The target was small ribosomal subunit protein bS16, from bacteria.

Target sequence: MLTIRLSRHGRSKRPFYRIVLTEHTKPAKCGYREVLGSYDPLHHKLEANVGAVKERVSKGSQMSERVAKLLYKETNDKLFQKFFEMKDKKRLPKNADK

Starting minibinder sequence: HRRRTYIIIFRGKTYRMSSLEEFMRVHREVMREYERELRRRGIEPTPEVMAIGYIFGRRAARVMRETDEPYDIILTDENGIKMRFEQQ

All structures and binding outcomes described here were computed, and none was measured in an experiment.

The first mutant, Glu69Gln, had lower predicted affinity than the starting design. Glu69, in a binder loop, had rested against the target's His44 and formed a hydrogen bond with it. Glutamine is nearly the same size but uncharged, so the carboxylate may have been the better partner for histidine. The mutant could not be placed reliably on the target, leaving its contacts unknown.

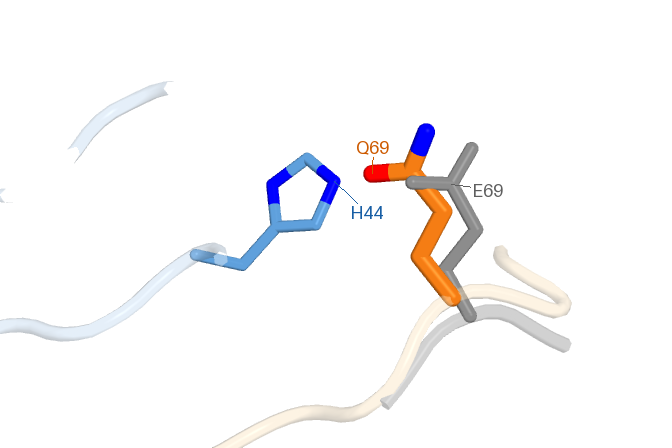
Glu69Gln laid onto the earlier design's pose beside target His44, with the old side chain gray, the new one orange and the target blue. Only one of the repeated predictions is pictured each time, with dashes for its possible hydrogen bonds; the description keeps to bonds found in a majority of the models.

Ile52Leu, in the binder's second helix, was predicted to strengthen binding. Isoleucine had packed against the target's Val50, whereas leucine only grazed Val50 and Thr75, so the contacts did not explain the gain. Leucine generally suits a helix better than the β-branched isoleucine, which may have helped. The substitution was carried forward.

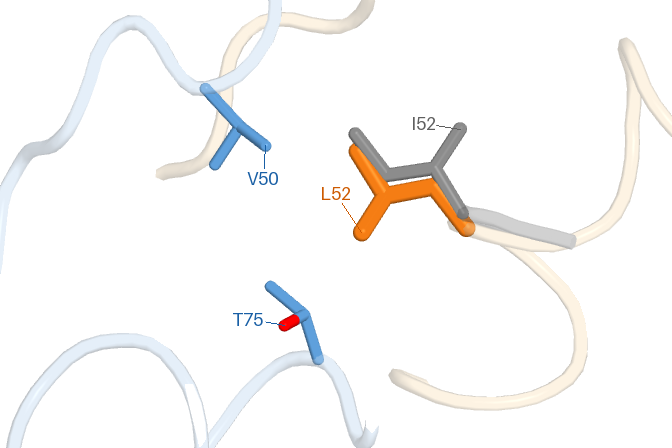
Ile52Leu with target residues Val50 and Thr75.

Glu69Asn, made on this new background, underperformed in silico. The hydrogen bond from the binder's loop to target His44 disappeared, asparagine found no lasting partner, and the binder adopted a different pose. Both neutral amides had now fared worse than glutamate, suggesting that its charge mattered, perhaps together with its reach.

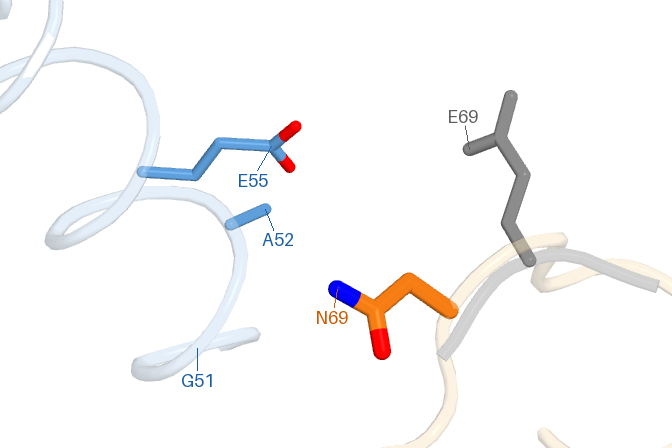
Glu69Asn with the old binder laid onto the new pose, showing target Gly51, Ala52 and Glu55.

In the binder's third strand, Asp77Asn was computed to be strongly unfavorable. Aspartate had made only glancing contact with the target's Asn49 and Gly51, and the mutant gave no trustworthy model of the complex. Such light contacts could not account for so large a loss. The carboxylate may instead have stabilized the binder's own structure near the end of the strand.

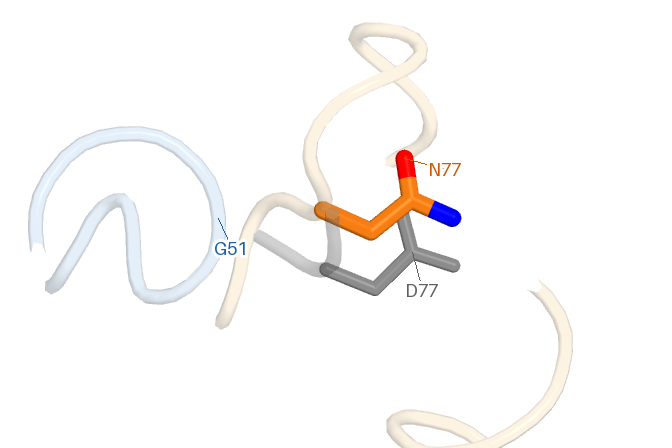
Asp77Asn beside target Gly51.

Predicted affinity was also lower for Asp72Ala, in the same strand. Like aspartate, alanine formed backbone hydrogen bonds with the target's His44 and Leu46 and lay against Lys45, but elsewhere the binder's Ile55 lost its packing against target Thr75. That loss may have contributed, as may the removal of a negative charge from beside the lysine.

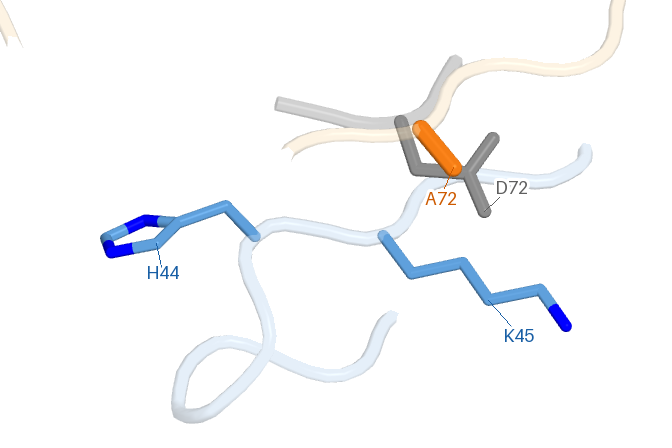
Asp72Ala with target residues His44 and Lys45.

Asp72Gly was predicted to weaken binding. Whereas aspartate had paired with the target's strand and leaned on its Lys45, the glycine mutant could not be positioned with confidence. Glycine has no side chain to pack, and its flexibility tends to destabilize strands. The two substitutions at this position suggested that the aspartate side chain was useful even though the hydrogen bonds came from the backbone.

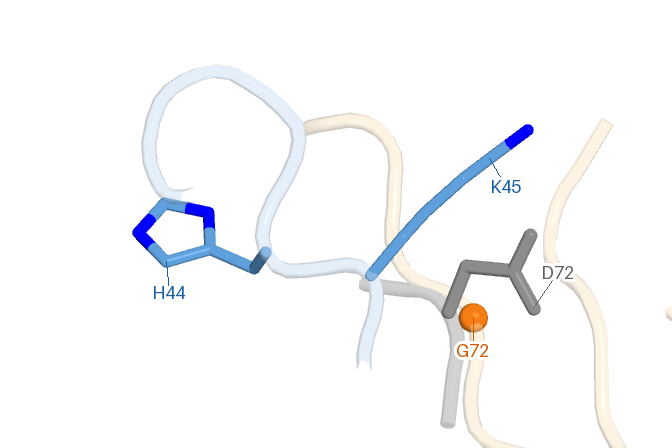
Asp72Gly alongside His44 and Lys45 of the target.

The Tyr71Asp mutant underperformed the best design so far in silico. In that design Tyr71, on the binder's third strand, formed a hydrogen bond with the target's Glu74, while aspartate merely brushed target His44. A short, acidic side chain was probably a poor replacement for a long one that could donate a hydrogen bond to a carboxylate.

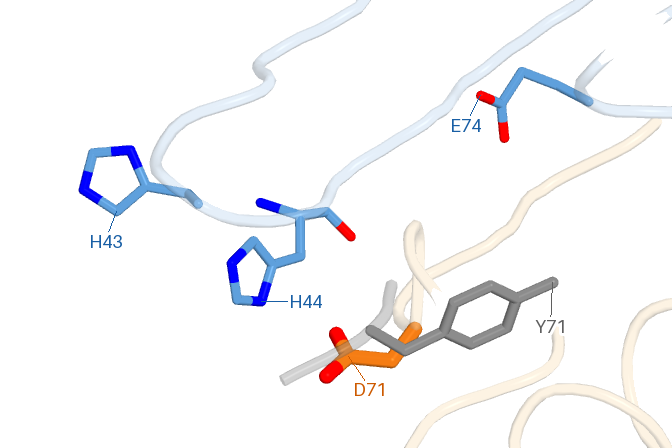
Tyr71Asp with target residues His43, His44 and Glu74.

Ile43Leu gave a much lower predicted affinity. This binder loop residue had made no consistent contact with the target, and no dependable pose emerged for the mutant, so the interface offered no explanation. An effect on the binder's own fold was possible, since even isomeric side chains pack differently.

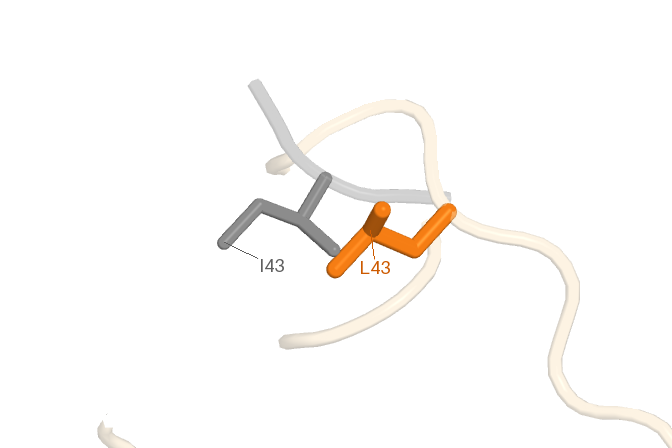
Ile43Leu, with no target residue near enough to be drawn.

Ile74Thr was computed to be favorable. Threonine preserved the backbone hydrogen bonds from the binder's third strand to the target's Leu46 and Ala48, as well as the packing against Glu47. Elsewhere, binder Ile55 gained a contact with target Asn76. Threonine retains the β-branching that suits a strand, and its hydroxyl plausibly made a better neighbor for the charged glutamate than a hydrocarbon did. It joined Leu52 in the best design so far.

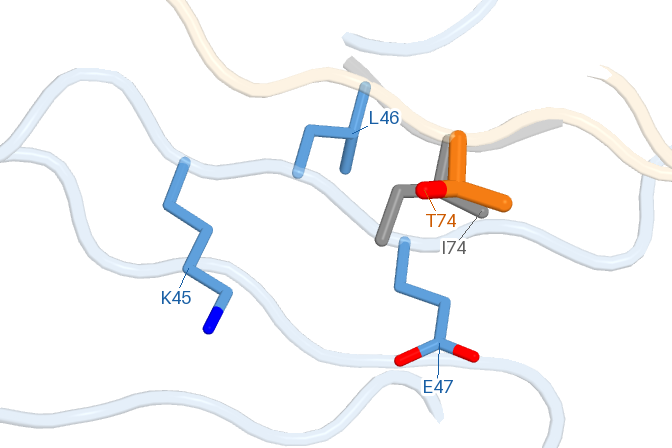
Ile74Thr with target residues Lys45, Leu46 and Glu47.

With Phe56Ala, in the second helix, predicted affinity was higher again. Phenylalanine and alanine both only skimmed the target's Glu74, but the hydrogen bond from binder Tyr71 to that glutamate, absent in the preceding design, returned. Removing the bulky ring may have given the pair room to meet, which would make the benefit indirect. Ala56 was retained along with Leu52 and Thr74.

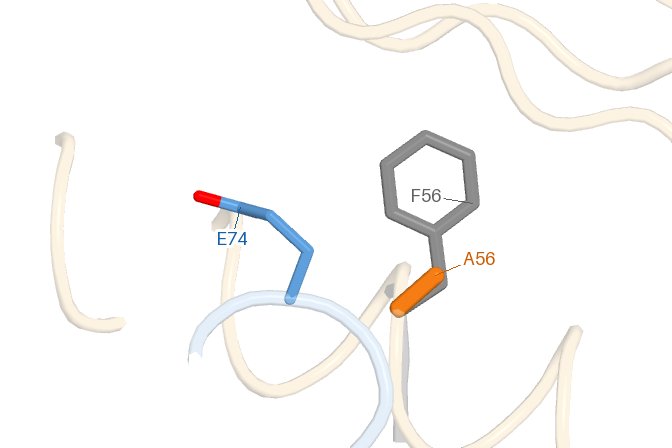
Phe56Ala beside target Glu74.

Tyr71Thr was predicted to weaken binding greatly. Threonine lay against the target's His44 and gave up the hydrogen bond to Glu74. That target glutamate also lost its salt bridge with binder Arg59 and its packing against binder Ile73. Like aspartate before it, threonine was probably too short to do the work of tyrosine, which appeared to support a whole group of contacts around Glu74.

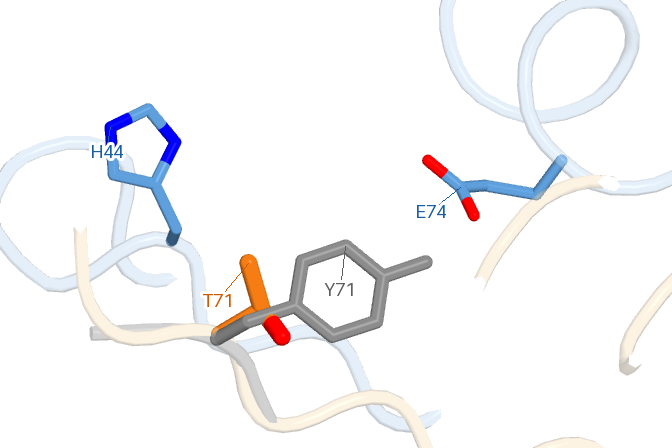
Tyr71Thr with target residues His44 and Glu74.

In the loop after the binder's third strand, Glu78Leu was computed to be unfavorable. Both side chains rested on the target's Gly51, but only glutamate formed a salt bridge with Lys54 in the same target helix. Because the packing survived, the missing charge pair was the likeliest cause of the decline.

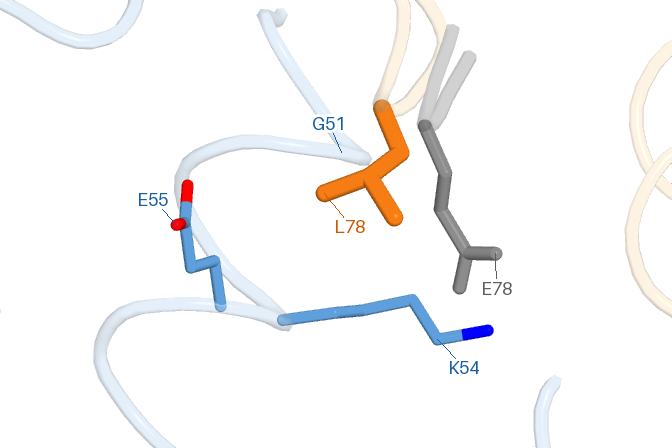
Glu78Leu with target residues Gly51, Lys54 and Glu55.

Ile73Val left predicted affinity essentially unchanged. Isoleucine, in the third strand, had packed against the target's Leu46 and Glu74, and valine, shorter by one carbon, reached only Leu46. The contact with Glu74 therefore seemed dispensable while a β-branched hydrophobic residue still met the leucine. The best design so far kept Ile73.

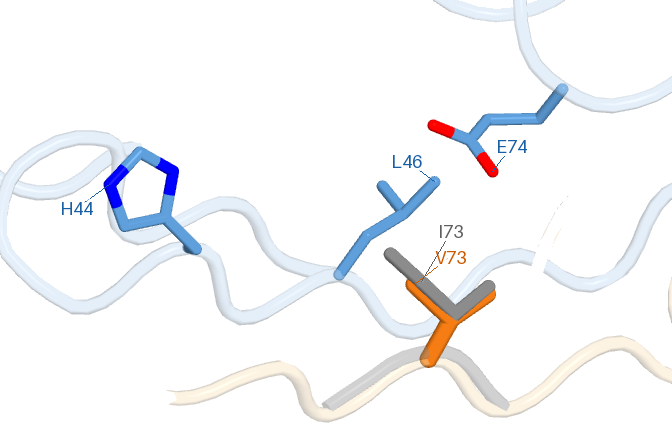
Ile73Val alongside His44, Leu46 and Glu74 of the target.

The charge reversal Arg59Glu underperformed by a wide margin in silico. From the second helix, arginine had lain against the target's Lys73 and Glu74, donating a hydrogen bond to the backbone of the former and making a salt bridge with the latter. Glutamate hardly reached either. Although the substitution removed a positive charge from beside Lys73, any relief was apparently outweighed by the lost bonds and by placing an acid near Glu74.

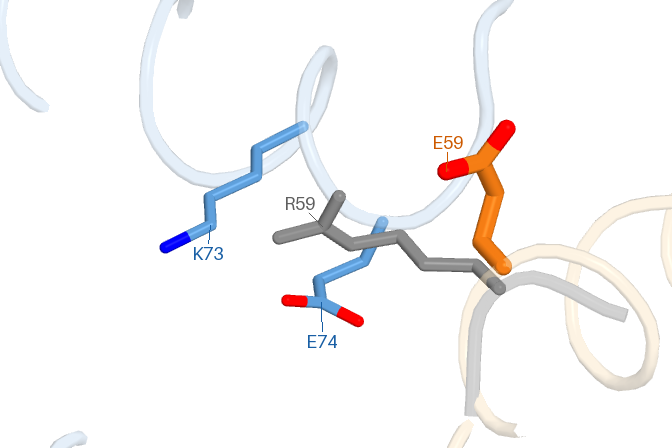
Arg59Glu with target residues Lys73 and Glu74.

Leu52Ser lowered predicted affinity. In the best design so far, the binder's Leu52 had come to pack against the target's Val50 and Thr75, whereas serine held no stable contact. Binder Arg59 also no longer sat close to the like charge of target Lys73, but this did not compensate. A small polar side chain presumably could not cover the nonpolar surface that leucine had occupied.

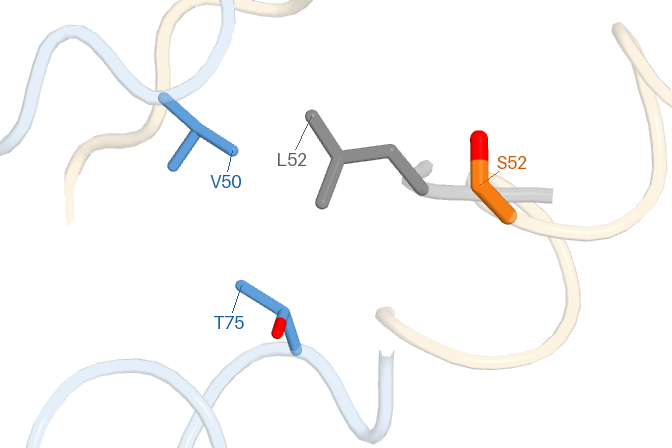
Leu52Ser near Val50 and Thr75 of the target.

Leu75Met, in the third strand, was predicted to weaken binding. Leucine had packed against the target's Val50, while methionine lay against target Glu74 and Thr75 instead. The longer, more flexible side chain seemed to have traded a well-matched hydrophobic contact for more polar surroundings, and leucine was kept.

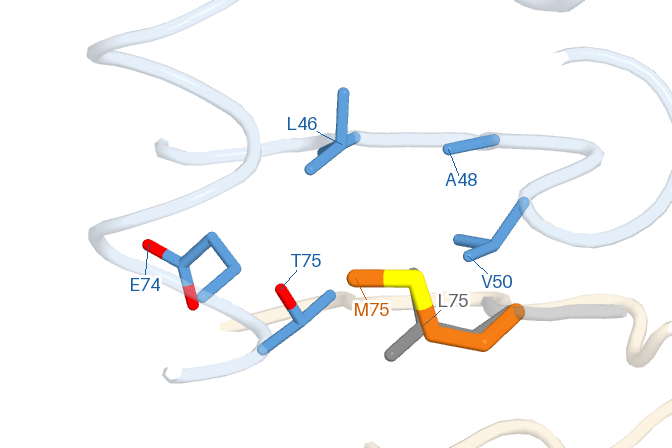
Leu75Met with target residues Leu46, Ala48, Val50, Glu74 and Thr75.

The best design overall combined Ile52Leu, Phe56Ala and Ile74Thr. It far outperformed the starting design in silico, and its interface was modelled with confidence.

Final minibinder sequence: HRRRTYIIIFRGKTYRMSSLEEFMRVHREVMREYERELRRRGIEPTPEVMALGYIAGRRAARVMRETDEPYDITLTDENGIKMRFEQQ

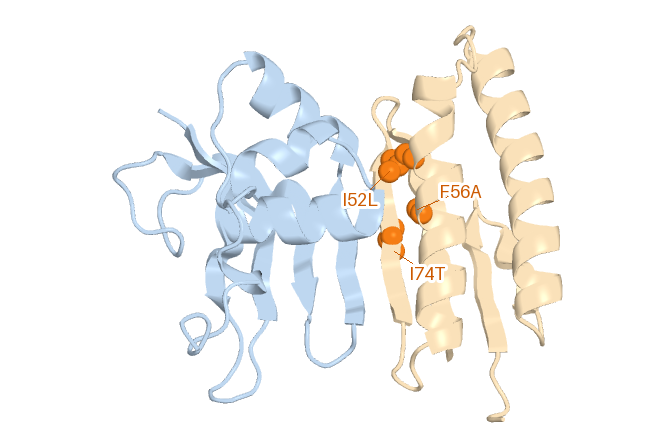
The whole final complex, with the target pale blue, the binder pale orange and the side chains that differ from the start shown as orange spheres.

Against this target, the predictions favored a binder that paired a strand with the target's own. Binder Asp72, Thr74 and Thr76 supplied backbone hydrogen bonds along the target segment from His44 to Gly51. Their side chains appeared to matter where tested: aspartate was preferred to alanine or glycine beside target Lys45, and threonine to isoleucine beside target Glu47, which also formed a salt bridge with binder Lys82. Nonpolar packing favored leucine at binder positions 52 and 75, both against target Val50, and either isoleucine or valine at 73, against target Leu46. Binder Ile55 extended this packing to target Thr75 and Asn76.

Around that core, the predictions favored long side chains with matched polar groups: binder Arg59 and Tyr71 for target Glu74, with a small residue nearby at binder position 56, and glutamates at binder positions 69 and 78 for target His44 and Lys54. They argued against shortening the tyrosine, reversing the arginine's charge or neutralizing those glutamates. They also favored leaving binder Ile43 and Asp77 in place, since conservative substitutions there carried large computed penalties despite little or no contact with the target.